# Mutating a minibinder against an esterase

The surface this binder covers is a patchwork of loops and short helical stretches, mixing aromatic, aliphatic and charged side chains. It belongs to an esterase from the Terrabacteria group.

Target sequence: MALFECNIKSDVLELNVAVNVIIPQDVKKGEKLQAVYLLHGYIGNHTDWCRYSSVERYAWEHRFAIIMPGVNNSYYSNTKFGQKYLDYVSIELPEIISRMFPISDKREDNFVCGLSMGGYGALRVALHNPKRFSKAASLSGAVNIDSIKKLVEDTPRKHFTNATFGEASTKDTENDLLYLIQTHQKNKQELPNIYLACGTEDFLYKDNLEFKRALDHLKMPYTYEESKGDHNWAFWDEYLQKVLYWLEKKV

Starting binder, 66 residues: PPPLSFSQRPPAEIAAVRRRFRRKFAAVDEAGGGAGLRNPAVRRMRRILARQRARELMALLRQIQI

In silico complex, binder last:
Amino acid sequence: MALFECNIKSDVLELNVAVNVIIPQDVKKGEKLQAVYLLHGYIGNHTDWCRYSSVERYAWEHRFAIIMPGVNNSYYSNTKFGQKYLDYVSIELPEIISRMFPISDKREDNFVCGLSMGGYGALRVALHNPKRFSKAASLSGAVNIDSIKKLVEDTPRKHFTNATFGEASTKDTENDLLYLIQTHQKNKQELPNIYLACGTEDFLYKDNLEFKRALDHLKMPYTYEESKGDHNWAFWDEYLQKVLYWLEKKV
Amino acid sequence: PPPLSFSQRPPAEIAAVRRRFRRKFAAVDEAGGGAGLRNPAVRRMRRILARQRARELMALLRQIQI
């Protein structure tokens, strides 16, 4: 297994940024690997998946390239006067990666998965650039931003959340995943295949069930799994394995 | 620093913190005789309570990756 600990220049962010890349080292001459963009949660960084899961072992077993970008606490979002982390992860980074590594640039070979903040990010990235990503997986995802705003409203974190999403409700805005799905359906754009998972003891469990029911109402296909588990790396490590099997399936 | 995540129920603990402080705010308002924010002592105590609440809530939020 090859693990690359990279610092790359991002023109979109106007920053040097960290990215970890895992490549199956037995890649053949001329082979282009399928890619999973694997997204960290809040207070995390580009090292989390390697430090707290067995992703290197799983990447070898499934022959995926794994790309783990750092986005700070941006929620994978663009802000008016802040850095455009959505454009970075969904557009700029895949172009850099496919140029620098033996990684396919074809939609059918590009996937995104993440946990919590990164679960929201996985869905947001795939819906923002549906021509680049064919499958998206959300693990314990923060899929209802208004619930997150409510959770932090009487703390200093409110100010960072407002800087990211604005003070108003995100419902029916570009920050609302259900709104994005509806807009794509109305415009008859191809949508990613979606995988959702959440632990039954996770505090986001109710929001994930409500999101699932909303997808049912929209007639949006998805795969959903749950089991006993909380908001922790034991659950995310277990479900990363399930996601990688799901990504291998031809649909 | 604590582990990145614990098996905890942050929303229930957050709700409990909020309920406790709602009672504290109500007690301060009652002690101020209904003058509300026009009373400088009520304003000062409410600022102190708000800071204490924020500290307790942030300690809980820092245990989770949301």

Structures and outcomes alike are computed rather than measured, with each mutation's effect inferred from the modelled interface. Every candidate is built from and compared with the reference, the best design so far. Mutations always refer to the binder.

## V28A

V28 lies in the first helix of the starting binder, which has no reliable placement on the target. What does V28A do to binding?

Nothing notable is predicted. The placement stays uncertain with the smaller side chain, and the reference is unchanged.

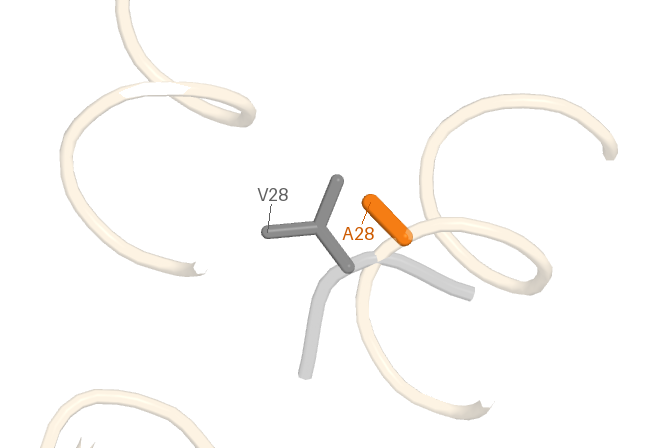
V28A, with no target residue near enough to draw; close-ups show old side chains in gray, new ones in orange and target residues in blue. These views use one predicted model apiece and draw its polar contacts as dashes; only those that persist from model to model count as bonds in the text.

## Q63K

Q63, in the second helix, has no dependable contacts yet. Would Q63K hurt how the binder sticks?

No, it likely has no real effect. The lysine finds no lasting partner on the target and is not kept.

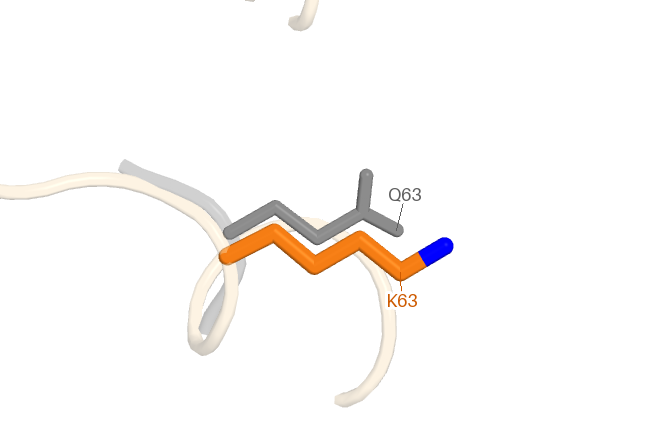
Q63K, with no target residue in range.

## R53N and R62Y

Both arginines belong to the second helix, with partners unknown. Does R53N with R62Y enhance binding?

No, predicted binding falls, and the pair is dropped. The placement remains uncertain, so contacts cannot explain why.

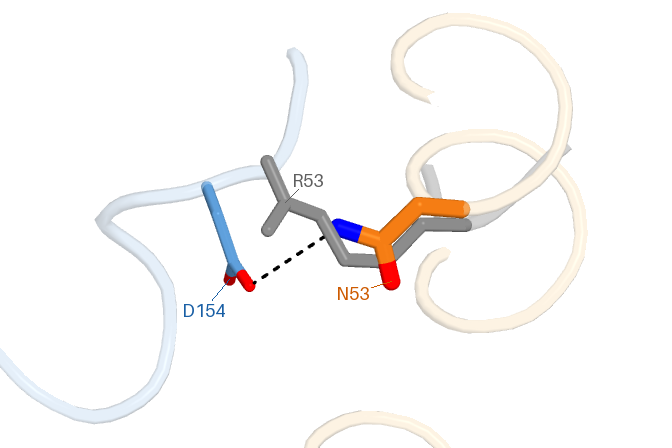
R53N with the target's D154.

## S7K and P10S

S7 and P10 lie early in the first helix, without trustworthy contacts. Would S7K with P10S bind any differently from the reference?

Essentially no differently, by prediction. The binder still fails to settle, and neither mutation stays.

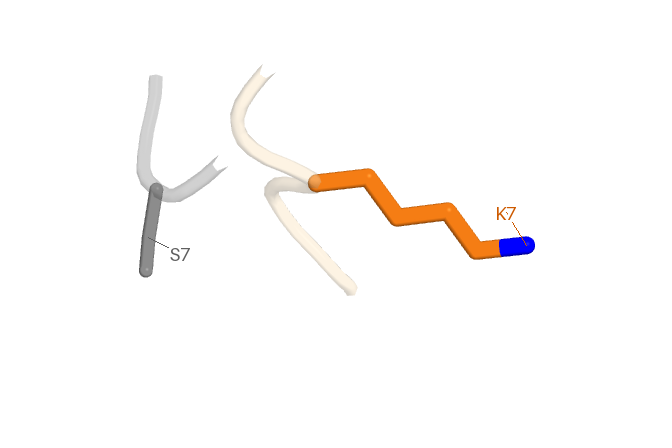
S7K, with the old binder overlaid on the new pose and no target residue nearby.

## R18F

R18 is a first-helix residue whose contacts are also unresolved. What does R18F do to binding?

It weakens predicted binding and is discarded. An aromatic ring replaces a positive charge, but without a reliable placement the cause is unclear.

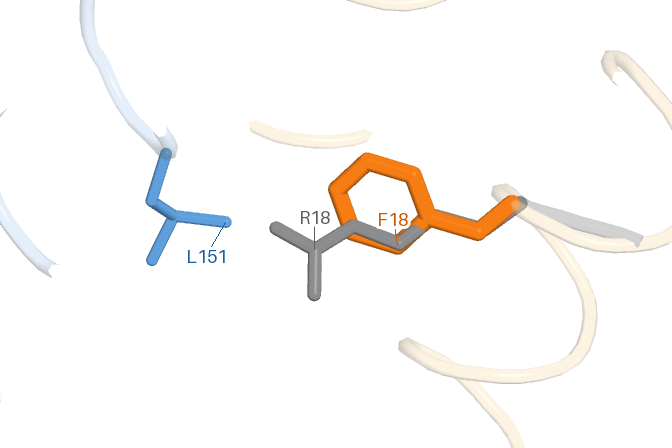
R18F with the target's L151, the old binder overlaid on the new pose.

## F6H and P10I

F6 and P10, near the start of the first helix, have no established partners. Would F6H with P10I hurt binding?

No, it should help greatly, and this candidate becomes the reference. The binder now settles, with the H6 backbone hydrogen-bonding to the target's D230, while I10 makes no lasting contact. Replacing proline may steady the helix, but neither mutation is tested alone.

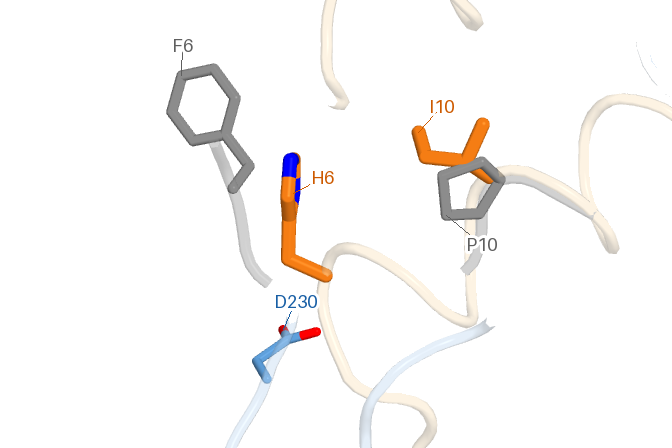
F6H and P10I with the target's D230, the old binder overlaid on the new pose.

## L61W

L61, in the second helix, rests against the target's L151, V152 and T155. Does L61W enhance binding?

No, predicted binding drops sharply, so leucine stays. W61 lies against the target's L151, V152 and R157, but the binder's tail rearranges: Q65 loses hydrogen bonds to the target's Y42 and S116, while I66 leaves L151 and bonds to S116. The large ring probably crowds this patch.

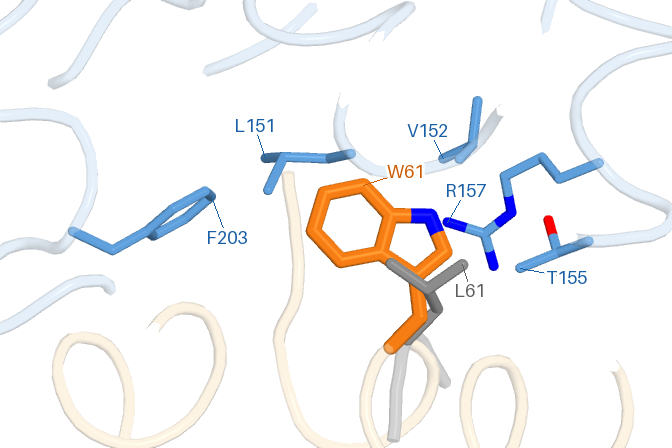
L61W with the target's L151, V152, T155, R157 and F203.

## A26R and V28A

Neither A26 nor V28, both in the first helix, keeps contact with the target. Would A26R with V28A bind any differently?

No appreciable difference is expected. The replacements also stay clear of the interface, which may explain the tolerance, and the reference stands.

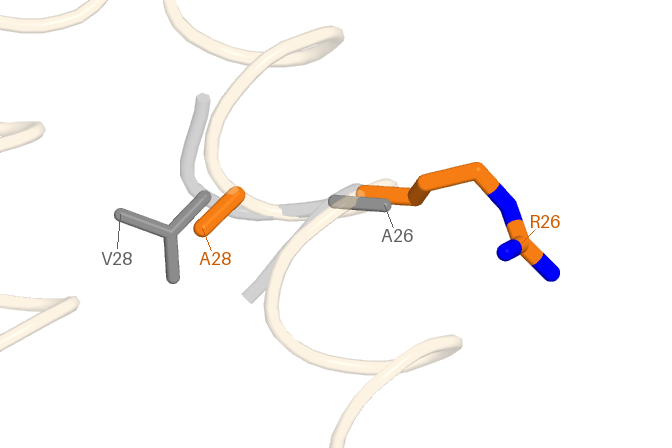
A26R and V28A, with no target residue in range.

## L61Y

The binder's L61 again starts against the target's L151, V152 and T155. What does L61Y do to binding?

It greatly weakens predicted binding and is rejected. Y61 keeps those neighbors and even hydrogen-bonds to the L151 backbone. However, the binder's Q65 loses its bond to the target's W233, and I66 leaves the target's L151 and L204 for bonds to S116 and M117. Like tryptophan, tyrosine seems too bulky to leave the tail in place.

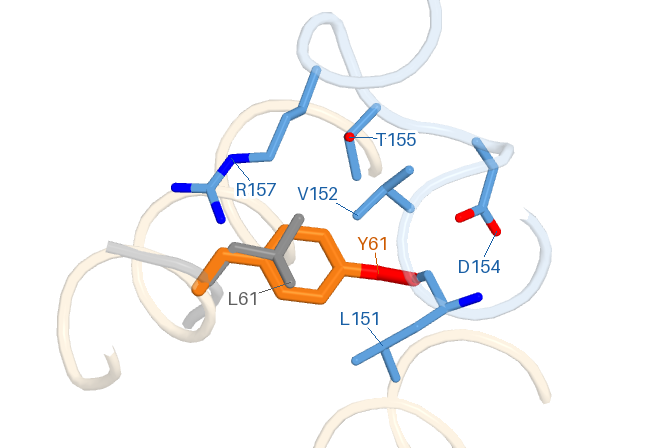
L61Y with the target's L151, V152, D154, T155 and R157.

## L57S and Q65W

L57, in the second helix, lies against the target's D154 and T155. Q65, in the tail, hydrogen-bonds to the target's Y42, S116, H231 and W233. Would L57S with Q65W hurt binding?

No, little effect is predicted, and the pair is not adopted. S57 only grazes the target's T155, while W65 keeps the backbone bond to H231 and leans on W236. New aromatic packing may offset the losses, though the separate effects are unknown.

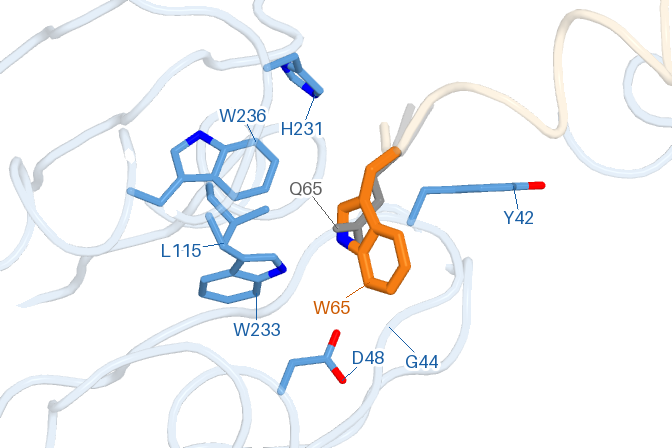
Q65W with target residues including Y42, H231, W233 and W236.

## A54E

A54, in the second helix, just brushes the target's D154, T155 and P156. Does A54E enhance binding?

No, modelled binding holds steady, so alanine stays. E54 rests on the target's P156, but the binder's R53 stops packing against D154, perhaps an even trade.

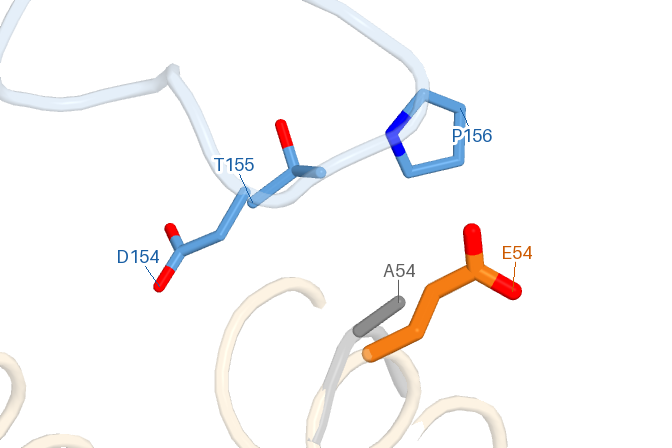
A54E with the target's D154, T155 and P156.

## I66Y

The binder's last residue, I66, nestles among the target's I148, L151, F203 and L204, and its backbone bonds to Y75. Would I66Y bind any differently?

Hardly, according to the prediction, and the reference stays. Y66 instead meets the target's Y42 and Y75, with backbone bonds to S116 and M117. The tail apparently has an alternative, comparable fit.

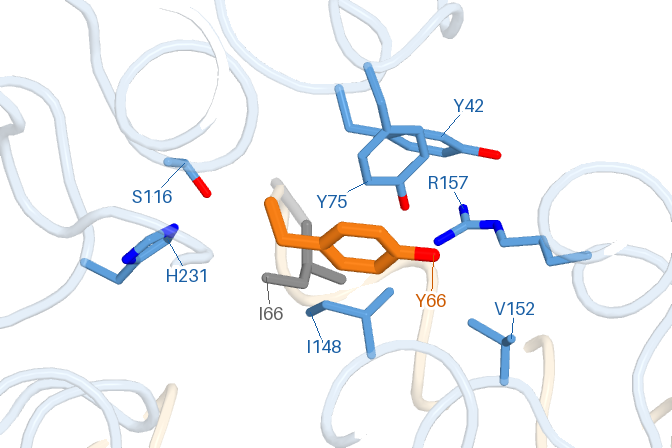
I66Y with target residues including Y42, Y75, S116 and I148.

## K24L

K24, in the first helix, has no persistent target contact. What does K24L do to binding?

Nothing notable is expected. Leucine finds no hydrophobic partner on the target either, and is not carried forward.

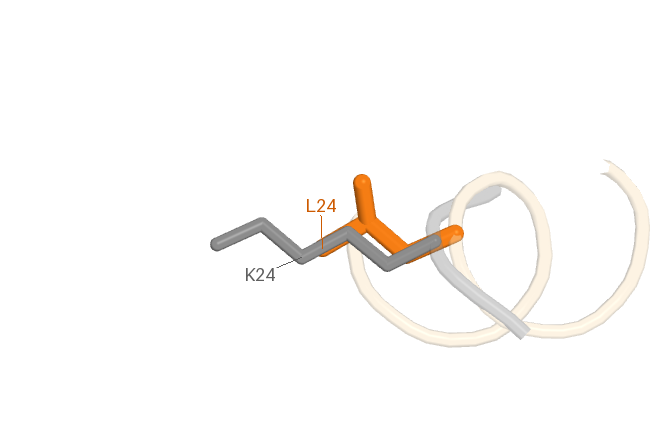
K24L, with no target residue in range.

## S7R and I66Y

The binder's S7 hydrogen-bonds to the target's D230 and the backbone of E201 and F203, and packs against F203. I66 occupies its hydrophobic patch. Would S7R with I66Y hurt binding?

Yes, it is predicted to hurt badly, and both are dropped. R7 only skims the target's D230, and Y66 its Y42 and H231. The binder's S5 and H6 also lose hydrogen bonds. Since I66Y alone is tolerated, suspicion falls on S7R, alone or in combination: arginine is probably too long for serine's niche.

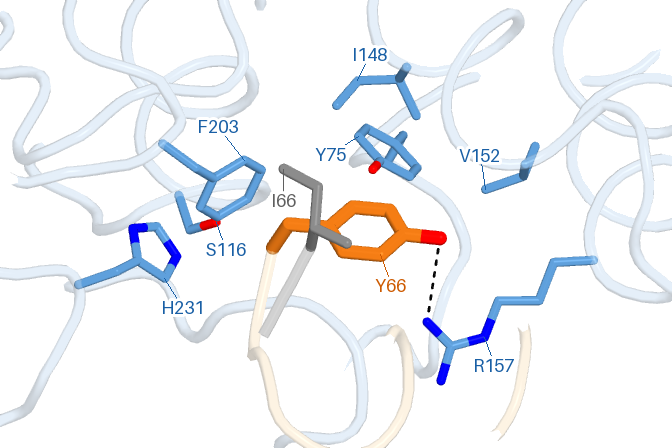
I66Y in this candidate, with target residues including Y75, S116, F203 and H231.

## S7G

The binder's S7 again starts bonded to the target's E201, F203 and D230. Does S7G enhance binding?

No, it reduces predicted binding, so serine stays. G7 retains only the backbone bond to D230. Small size is apparently not enough, and the hydroxyl likely matters once the binder is seated, although glycine may also loosen the helix.

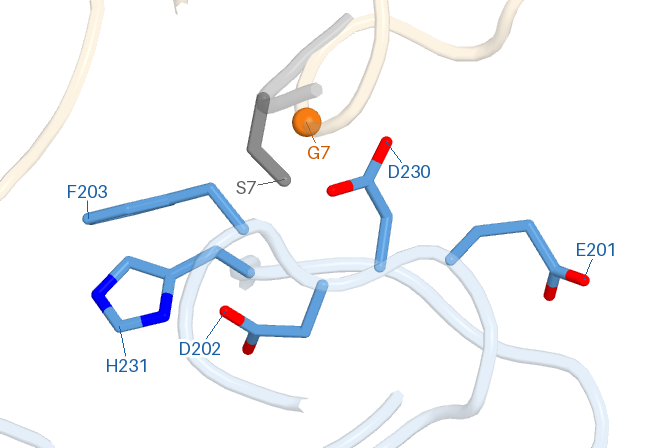
S7G with the target's E201, D202, F203, D230 and H231.

## Q65N

The binder's Q65 hydrogen-bonds to the target's Y42, S116, H231 and W233. Would the shorter Q65N bind any differently?

Essentially no differently in the prediction, and glutamine remains. N65 gives up those bonds and rests against the target's Y42 and I43. Together with the Q65W candidate, this suggests that the bonds are replaceable.

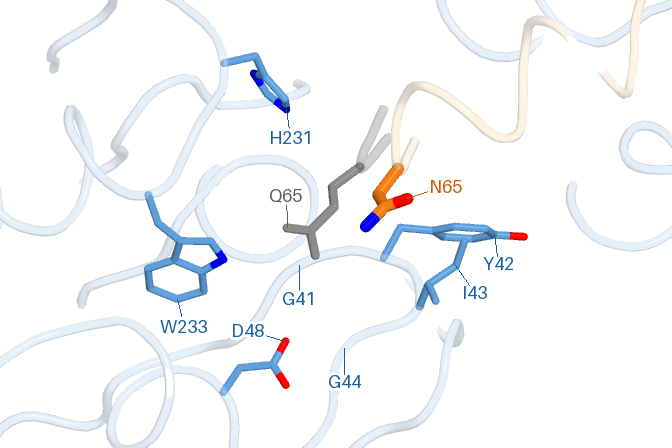
Q65N with target residues including Y42, I43, H231 and W233.

## S5E and R18K

S5, just before the first helix, hydrogen-bonds to the target's D230 and E201 backbone. The binder's R18 bonds to the target's K150 and L151 backbone and forms a salt bridge with D154. What does S5E with R18K do to binding?

It weakens predicted binding, and neither is kept. E5 scarcely reaches the target's D230, while K18 keeps the K150 bond but pairs with E153. Repulsion between glutamate and the acidic patch, or the loss of arginine's broader bonding, could be responsible.

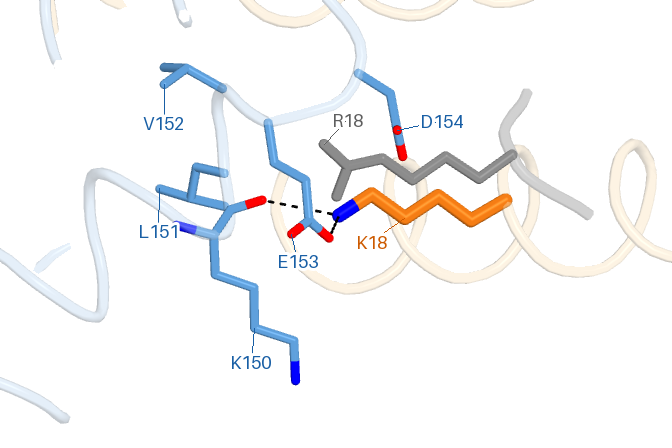
R18K with the target's K150, L151, V152, E153 and D154.

## P11I

P11, in the first helix, sits against the target's F203. Would P11I hurt binding?

No, it is predicted to help, and this candidate becomes the reference. I11 still lies on F203. The binder's S5 and Q65 gain packing against the target's D230 and W236, respectively, while its I14 and L61 lose contact with L151 and V152. These trades do not clearly explain the gain; isoleucine may suit the aromatic ring or the helix better.

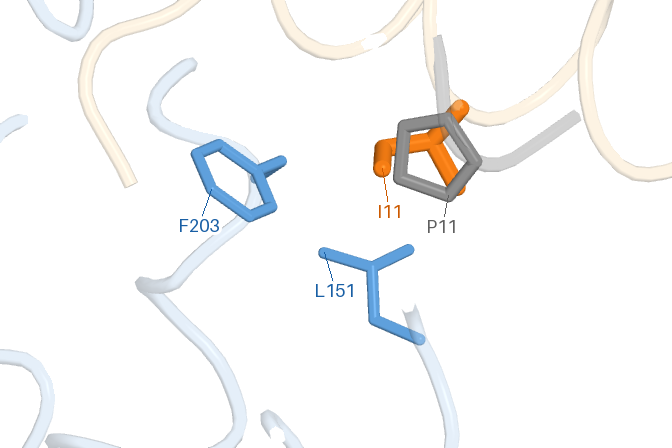
P11I with the target's L151 and F203.

## The resulting design

The best design carries F6H, P10I and P11I. It has a confidently modelled interface and is predicted to bind far better than the start.

Final binder: PPPLSHSQRIIAEIAAVRRRFRRKFAAVDEAGGGAGLRNPAVRRMRRILARQRARELMALLRQIQI

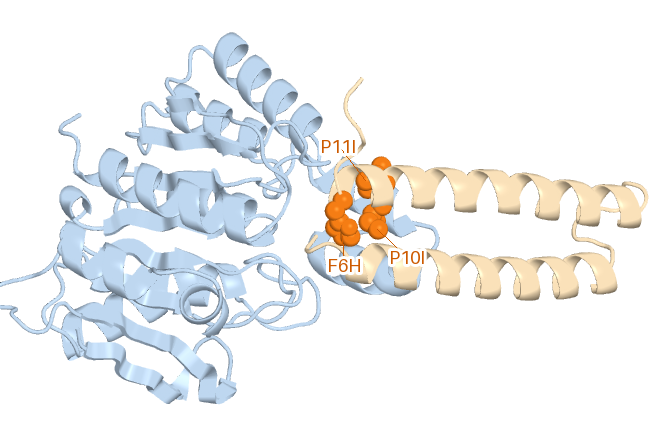
The final complex, with the target pale blue, the binder pale orange and side chains that differ from the start as orange spheres.

## What this target wants

The predictions favor small hydrogen-bonding side chains at binder positions 5 and 7, facing the target's E201, F203 and D230, with the clearest evidence for S7. They favor H6 and I10 as a pair, and isoleucine over proline at position 11 against the target's F203.

Along the target's L151 to R157 stretch, the modelled interface uses the binder's R18 and R53 for salt bridges to D154, and L57, M58 and L61 for hydrophobic packing. In the tail, I64 and I66 cover the target's F203 while Q65 hydrogen-bonds nearby, though positions 65 and 66 accept alternatives.

The predictions argue against large aromatics at position 61 and glycine at position 7. Less certainly, they disfavor arginine at 7, glutamate at 5 and replacing R18. The changes tried away from the interface, at positions 24, 26 and 28, bring no predicted benefit.